# Reading a minibinder interface with a LytTR-type domain

The target is an HTH LytTR-type domain-containing protein from Fructilactobacillus lindneri: MKIYFNIKDSFIDPFVTINAKEKTKSLEELAVDIERITKQKLIYGYVDNQKFAIPLQEIIRFYTYQNIVYCKTDRQNYRIKQRIYQLNNLLSAKEFVQISSSEVVNLDYVKQFSLSKLGSYEVRLKNNEILFASRRFVQKIKRELI

The starting design is a 90-residue minibinder: MSEHEIEVVATVLGLSRAEAERWLRDPEARRAFGRRMLEFRERSPEDLLIIFAFGARMAAARGYRLEFVLPDAESDDPERRSGGEVLTPA

Modelled complex:
């Protein structure tokens, strides 16, 4: 089977077509596998140039260190190729929220959100890490309130 | 009252585990929490909206909807009389 990329600015969402003389059982199985793979919620990360498929549900947070974006899991930290702003297009707002220019957090891993005595917004994670939400991003969260 | 329900209340309402358990069990604890939130609104209405908005996001991630119930002085329901927050399954 040959694979071709057809890239056009007019395509809003990617799609797959299978072109064949007839719809065989093996092609039906391929279509099912493609649907299963494309419905998986994962991202690729790297450790020492090794590539890993990381389920989004295992990601605690994304952060920037020295201009490189990483994701943190319970196992280890992985380098990712996406920039923070690209993550907003890939991630579900129901599951992830950006709390600063350099920090995106998984809401399932948040233990507490609070205002400190000094007026900063603190995000405490289930592993007891404390992250700080910037004024700019908490204002954005407020504006999205219905 | 399950362990999961206690954890959700603690997380969404910003309570300790013990406070969340009391909040679930004791109507007076719910009224006291509501009074604190109304006092907070008087001092810092923008901060309350931010905390509520983030709380609503945390609730939605866990399958719940967070509501703030305004005070109703004529109601027989103590929570409506004092105001409060309501956490319901989505």
């Amino acid at each position: 089977m040959k694979i071709y990329f057809n890239i056009k600015d007019s395509f809003i969402d990617p799609f797959v077509t299978i072109n064949a003389k007839e719809k065989t059982k093996s092609l039906e199985e391929l279509a099912v596998d493609i649907e299963r793979i494309t419905k998986q919620k994962l991202i690729y990360g790297y450790v020492d140039n090794q590539k890993f498929a990381i389920p989004l549900q295992e990601i605690i947070r994304f952060y920037t260190y020295q201009n490189i974006v990483y994701c943190k899991t319970d196992r280890q930290n992985y380098r990712i190729k996406q920039r923070i702003y690209q993550l907003n297009n890939l991630l579900s707002a129901k599951e992830f929220v950006q709390i600063s220019s350099s920090e995106v957090v998984n809401l399932d891993y948040v233990k507490q959100f609070s205002l400190s005595k000094l007026g900063s917004y603190e995000v405490r994670l289930k592993n007891n890490e404390i992250l700080f939400a910037s004024r700019r991003f908490v204002q954005k969260i407020k504006r999205e309130l219905i | 009252m399950s362990e999961h329900e206690i954890e959700v209340v603690a997380t969404v309402l910003g309570l300790s585990r013990a406070e969340a358990e009391r909040w679930l069990r004791d109507p007076e604890a719910r009224r006291a929490f509501g009074r604190r939130m109304l006092e907070f609104r008087e001092r810092s209405p923008e901060d309350l909206l931010i905390i509520f908005a983030f709380g609503a996001r945390m609730a939605a991630a866990r399958g719940y909807r967070l509501e703030f119930v305004l005070p109703d002085a004529e109601s027989d329901d103590p929570e409506r009389r004092s105001g409060g927050e309501v956490l319901t399954p989505a």

The binder lays its fourth helix across a hydrophobic patch formed by the target's V97, L107, F113, Y121, V138 and I141, bordered by charged residues such as R135, K142 and E144. All structures and binding effects here are computed, not measured. Each variant is built on and compared with the reference, the best design so far.

## The two ends of helix 4

The first variant is T11->I/D47->E/A53->W. In the binder, T11 of helix 1 rests against target K111, D47 touches L115 and hydrogen-bonds to Y121, and A53 lies against I141, K142 and L145. These changes leave the predicted hold on the target far looser, with no reliable bound arrangement. Tryptophan may crowd the space that alanine fills, but any of the three could be responsible.

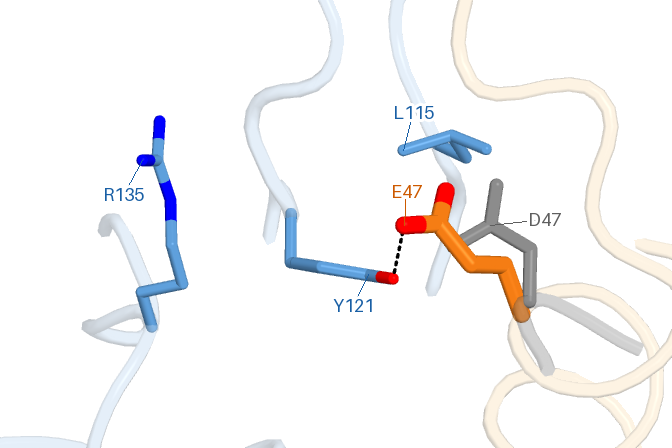
D47->E beside target L115, Y121 and R135, with the old side chain gray, the new one orange and target residues blue. Here and below, any dashes link polar atoms that lie close in one sampled model; the text goes by what most predictions agree on, which may be fewer bonds.

A60->E alters a residue late in helix 4 that has no steady target contact. With it, the modelled complex seems more tightly bound, and this becomes the reference. E60 reaches target K94, so the longer side chain probably helps by engaging surface that alanine cannot.

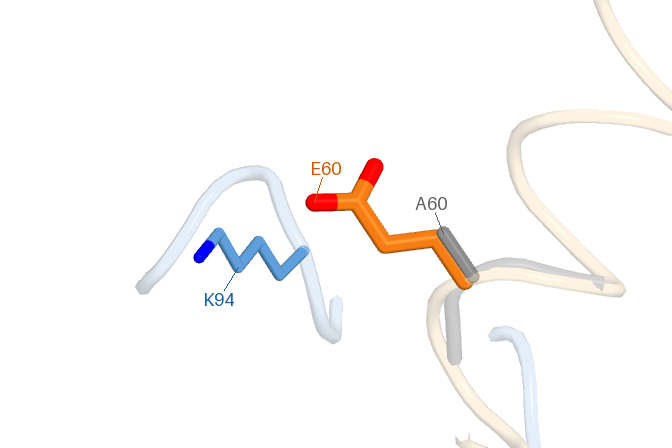
A60->E with target K94.

T11->Y/E46->L/D47->Y replaces the contacts of T11 and D47, along with E46, which hydrogen-bonds to target Q139 and forms a salt bridge with K142. Computed binding is much weaker, and no pose can be trusted. Removing two acids beside a basic part of the target is a plausible cause, though the added bulk may also matter.

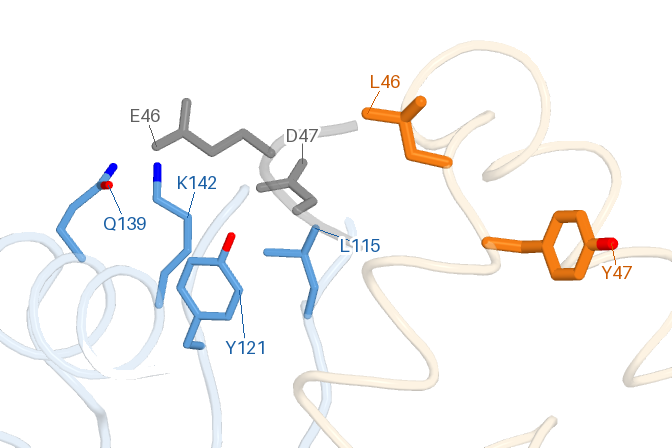
E46->L/D47->Y laid onto the earlier design's pose, with target L115, Y121, Q139 and K142.

E46->A alone removes the carboxylate facing Q139 and K142. This form is predicted to grip the target far less tightly, without settling into a dependable position. Since alanine adds no bulk, the lost polar contacts are the likely explanation.

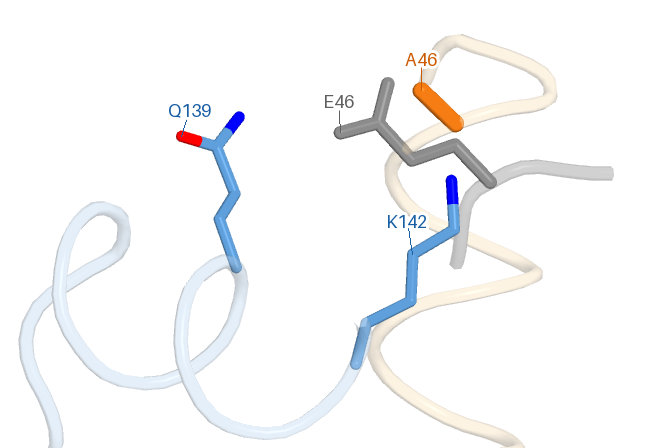
E46->A with target Q139 and K142.

## The hydrophobic patch and its borders

D47->S/I50->Y/F54->L reaches the center of the interface. Beside D47, the binder's I50 nestles among target F113, Y121, V138 and K142, while F54 meets V97, L107, F113, V123 and I141. The modelled hold becomes far looser, and the binder's placement is uncertain. Enlarging one central side chain while shrinking another may spoil the fit, although the loss of D47 cannot be separated from this.

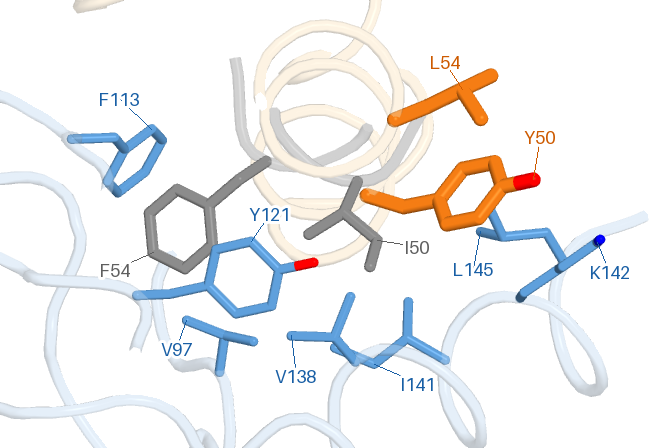
I50->Y/F54->L with target V97, F113, Y121, V138 and I141.

T11->Q/E46->Y/E60->W changes the residues facing target K111, the Q139 and K142 pair, and K94, respectively. The predicted complex seems much more loosely bound and lacks a credible geometry. Losing the acid at 46 could be enough, as the alanine variant suggests, so this says little about the other positions.

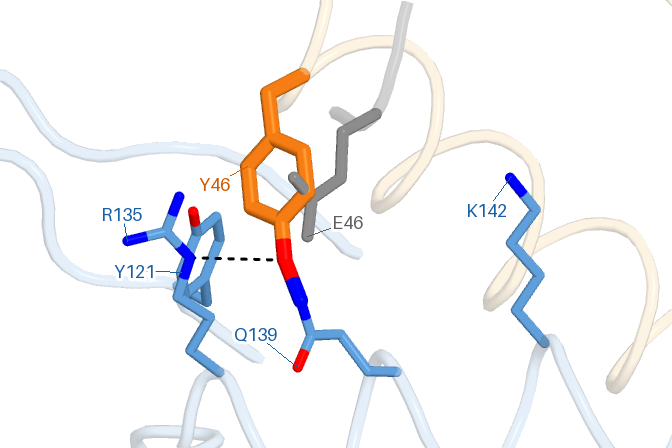
E46->Y with target Y121, R135, Q139 and K142.

A61->Y swaps a methyl group lying against target L107 for an aromatic ring. The computation gives much weaker binding and no convincing docked structure. Where a helix approaches its partner this closely, there is probably no room for tyrosine.

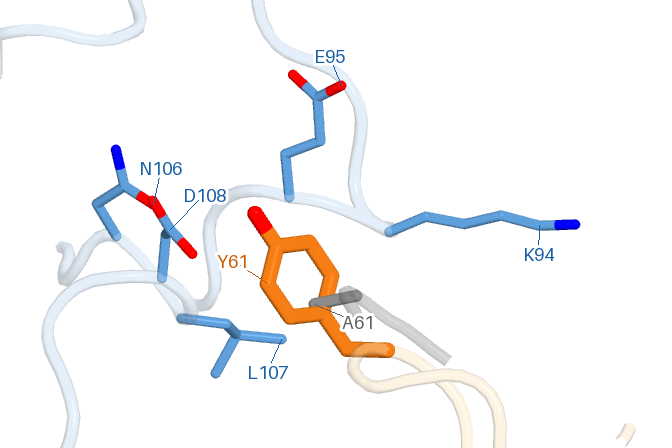
A61->Y with target K94, N106, L107 and D108.

I50->F alters only the residue seated among F113, Y121, V138 and K142. This form is expected to grip far less tightly, and its pose is unresolved. Both side chains are hydrophobic, so shape is the likely issue: the hollow seems to suit branched isoleucine better than a broad, rigid ring.

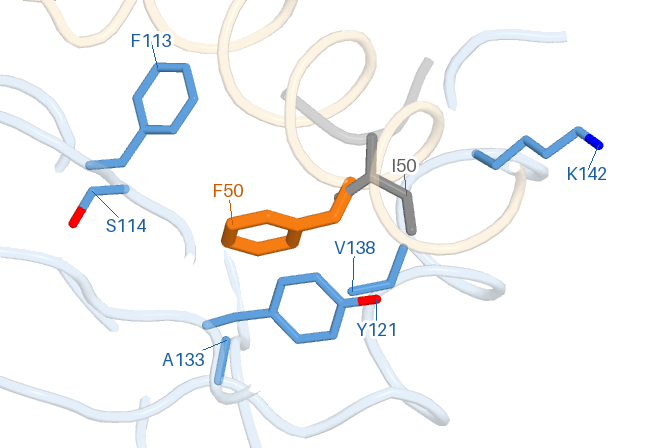
I50->F with target F113, Y121, V138 and K142.

## The side facing K142

E46->D shortens the acid that meets target Q139 and K142 by one methylene. It leaves the predicted hold tighter and is carried forward. D46 keeps both the hydrogen bond and the salt bridge, perhaps at a smaller cost in flexibility, since aspartate has fewer rotatable bonds to immobilize.

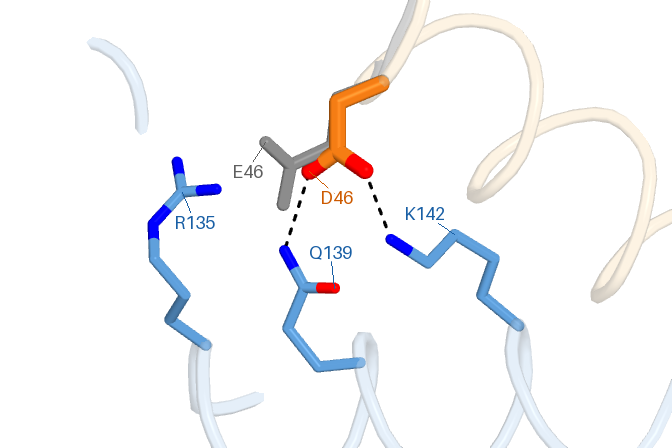
E46->D with target R135, Q139 and K142.

In L48->F/A53->N/E85->Y, only A53 starts with steady target contacts, against I141 and L145; L48 is in helix 4 and E85 in strand 2. With these changes, the modelled complex seems more tightly bound, and all three enter the reference. N53 lies against K142, while F48 and Y85 still make no lasting contact.

The interface also shifts. Binder I50 gains target R135 and Q139, and I51 gains S114, while L49 leaves K142 and D46 loses its hydrogen bond and salt bridge. The gain may come from this reseating, and no single change can be credited.

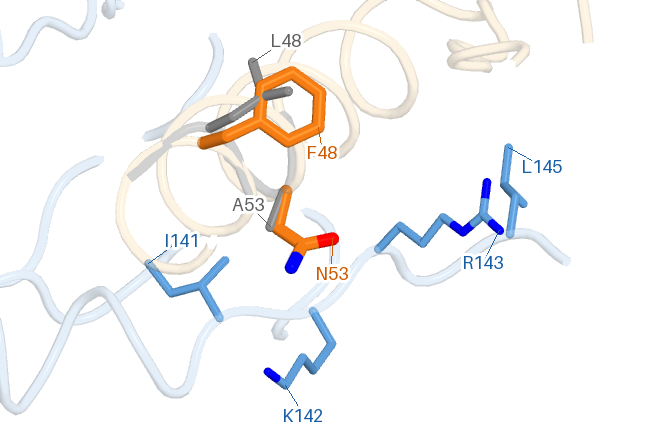
A53->N/L48->F with target I141, K142, R143 and L145.

## The target's C-terminal tail

E60->R reverses the charge of a residue that now lies along target R143, E144 and L145, hydrogen-bonding to the backbone of the last two. Computed binding is essentially unaltered, so E60 stays. R60 touches L145, and binder R57 loses its salt bridge with E144 while gaining contact with L145. The tail apparently accommodates either charge.

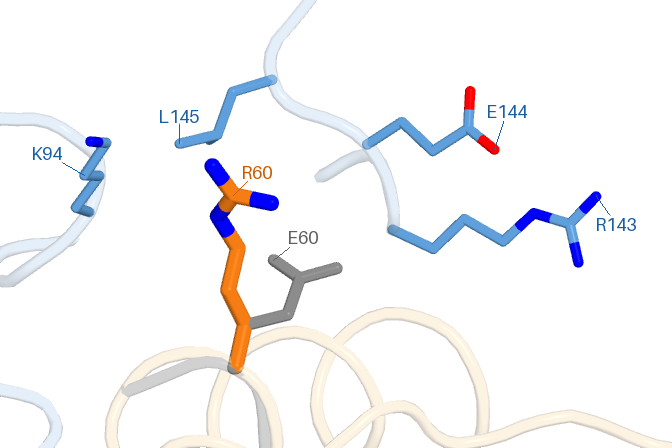
E60->R with target K94, R143, E144 and L145.

R65->I, in the binder's first strand, replaces a residue that hydrogen-bonds to the backbone of target I146. This form is predicted to grip about as tightly and is not kept. I65 only grazes L145 and I146, suggesting that the bond to the chain's end contributes little.

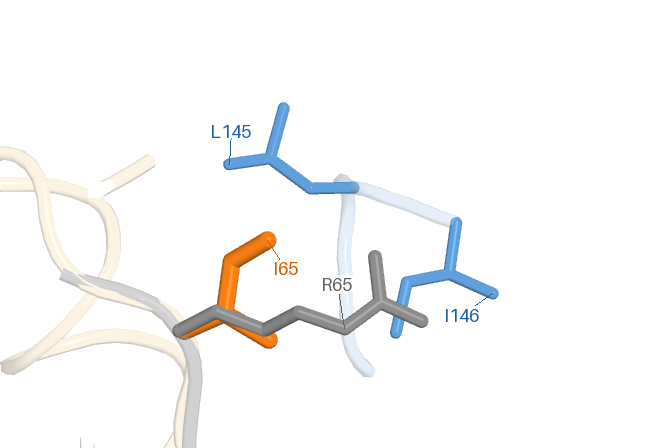
R65->I with target L145 and I146.

E60->I exchanges the acid along R143, E144 and L145 for a hydrocarbon. The predicted hold stays much as it was, as does the reference. I60 rests against K94 and L145, and binder N53 gains a hydrogen bond to the backbone of I141. These contacts may offset those lost by the glutamate and by R57.

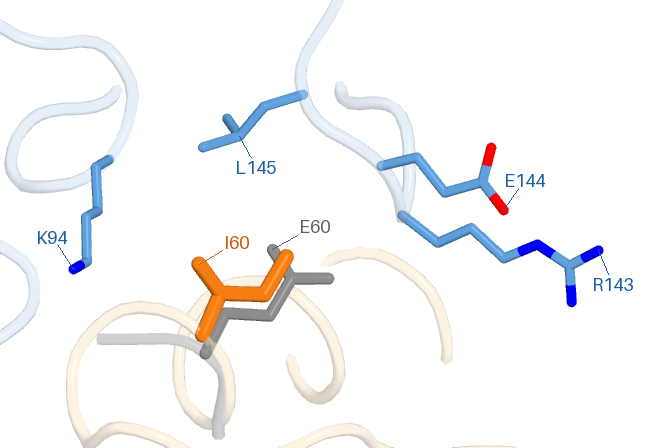
E60->I with target K94, R143, E144 and L145.

## Helix 4 and its neighbors

D47->E/E60->K/Y64->A changes E60 on the tail, Y64 of strand 1, which brushes target L145, and D47, which now pairs with R135 as well as meeting L115 and Y121. The modelled complex seems far more loosely bound, with no trustworthy pose. Since position 60 accepts arginine, suspicion falls on the longer acid at 47 or on Y64, which might support the binder's own fold. Neither change is tested alone.

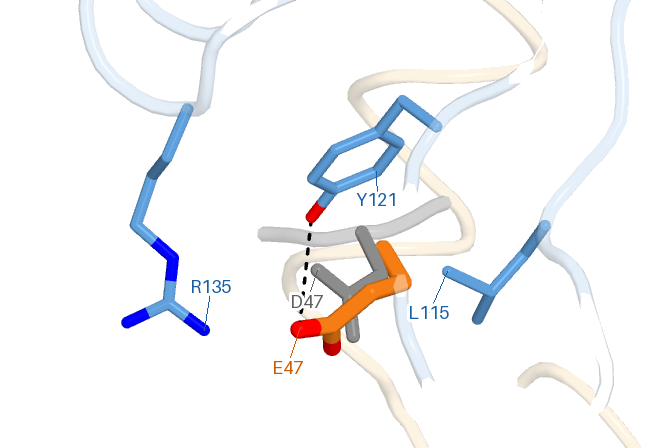
D47->E with target L115, Y121 and R135.

N53->Y enlarges the residue lying against target K142. Computed binding is weaker, and N53 stays. Y53 reaches both K142 and L145, but binder R57 loses its contacts with K142 and R143. The ring probably displaces the tail from its neighbor, showing how an added contact can cost more than it brings.

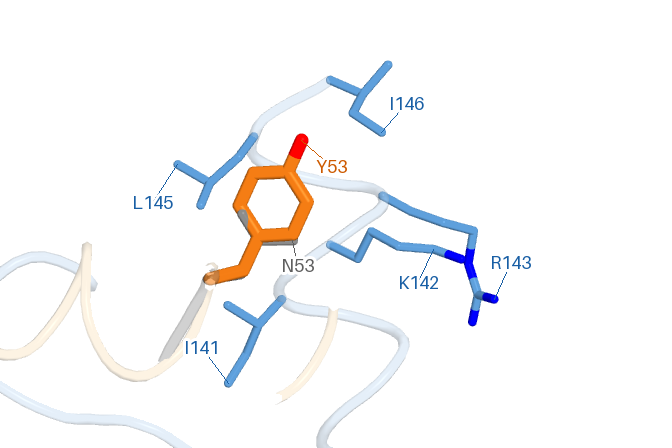
N53->Y with target I141, K142, R143 and L145.

In T11->S/R62->H/E67->S, T11 initially touches target K111 and hydrogen-bonds to its backbone. R62 bonds to the backbone of L107 and V110 despite the like charge of nearby K126, and E67 skims R143. This form is predicted to grip far less tightly. S11 bonds to the backbone of V110 and K111, and S67 meets I146, but H62 makes only glancing contacts and binder F54 loses V97. Losing the arginine's hydrogen bonds is a plausible cause, though it is not isolated.

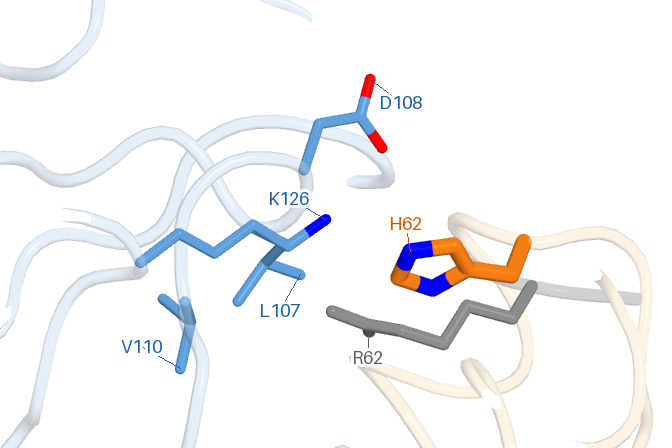
R62->H with target L107, D108, V110 and K126.

R57->Y replaces a residue that hydrogen-bonds to the backbone of target A93 and K142, touches L107 and R143, and forms a salt bridge with E144. It leaves the predicted hold looser. Y57 meets L107 and I141 and keeps a bond to K142, but the A93 bond and the salt bridge disappear, and binder E60 loses R143 and E144. Arginine's reach and charge seem to organize this region in a way tyrosine cannot.

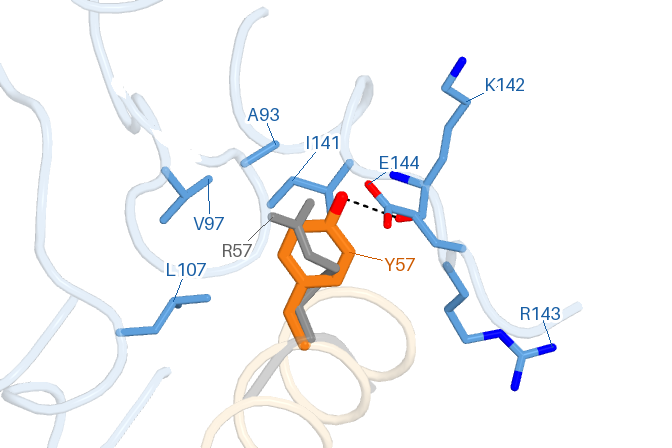
R57->Y with target A93, L107, I141, K142 and E144.

E60->Q neutralizes the acid along R143, E144 and L145 while preserving its size. The modelled complex seems about as tightly bound, and the reference stands. Q60 makes only faint contacts with K94 and the tail, while N53 again bonds to the backbone of I141. The glutamate's particular contacts therefore appear replaceable.

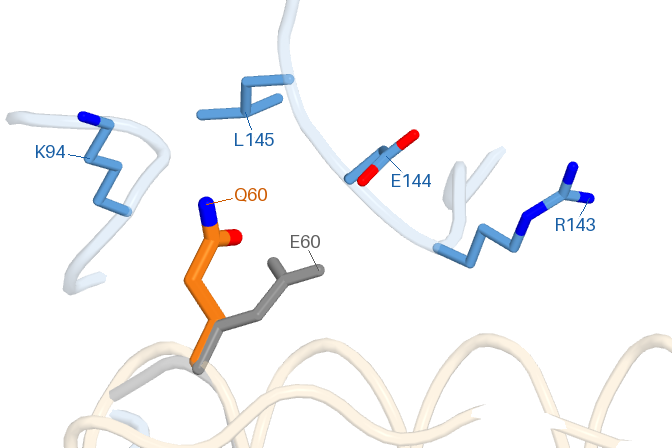
E60->Q with target K94, R143, E144 and L145.

## What the target asks of a binder

The best design carries E46->D/L48->F/A53->N/A60->E/E85->Y and is predicted to bind far more tightly than the start, with a confidently modelled interface.

Its sequence is: MSEHEIEVVATVLGLSRAEAERWLRDPEARRAFGRRMLEFRERSPDDFLIIFNFGARMAEARGYRLEFVLPDAESDDPERRSGGYVLTPA

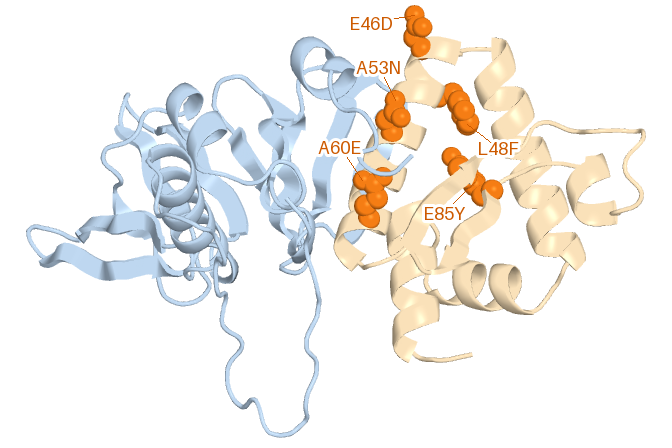
The final complex, with the target pale blue, the binder pale orange and side chains that differ from the start as orange spheres.

The predictions favor a helix fitted closely to the hydrophobic patch. Binder I50 supplies a branched side chain against F113, Y121 and V138, F54 a ring among V97, L107 and I141, and A61 a small group against L107. Position 54 is never varied alone, so its case rests mainly on its contacts.

Around this core, they favor short acids at 46 and 47, although D46 has no steady contact in the final model and D47 is only changed in combinations. Arginine suits position 57, linking the target's backbone and E144, and probably position 62, bonding to L107 and V110. Position 60 is permissive: glutamate improves on alanine, and arginine, isoleucine and glutamine later do about as well. Position 65 also tolerates a hydrophobic replacement.

The predictions argue against aromatic rings at 50, 53, 57 and 61, and against removing the acid at 46.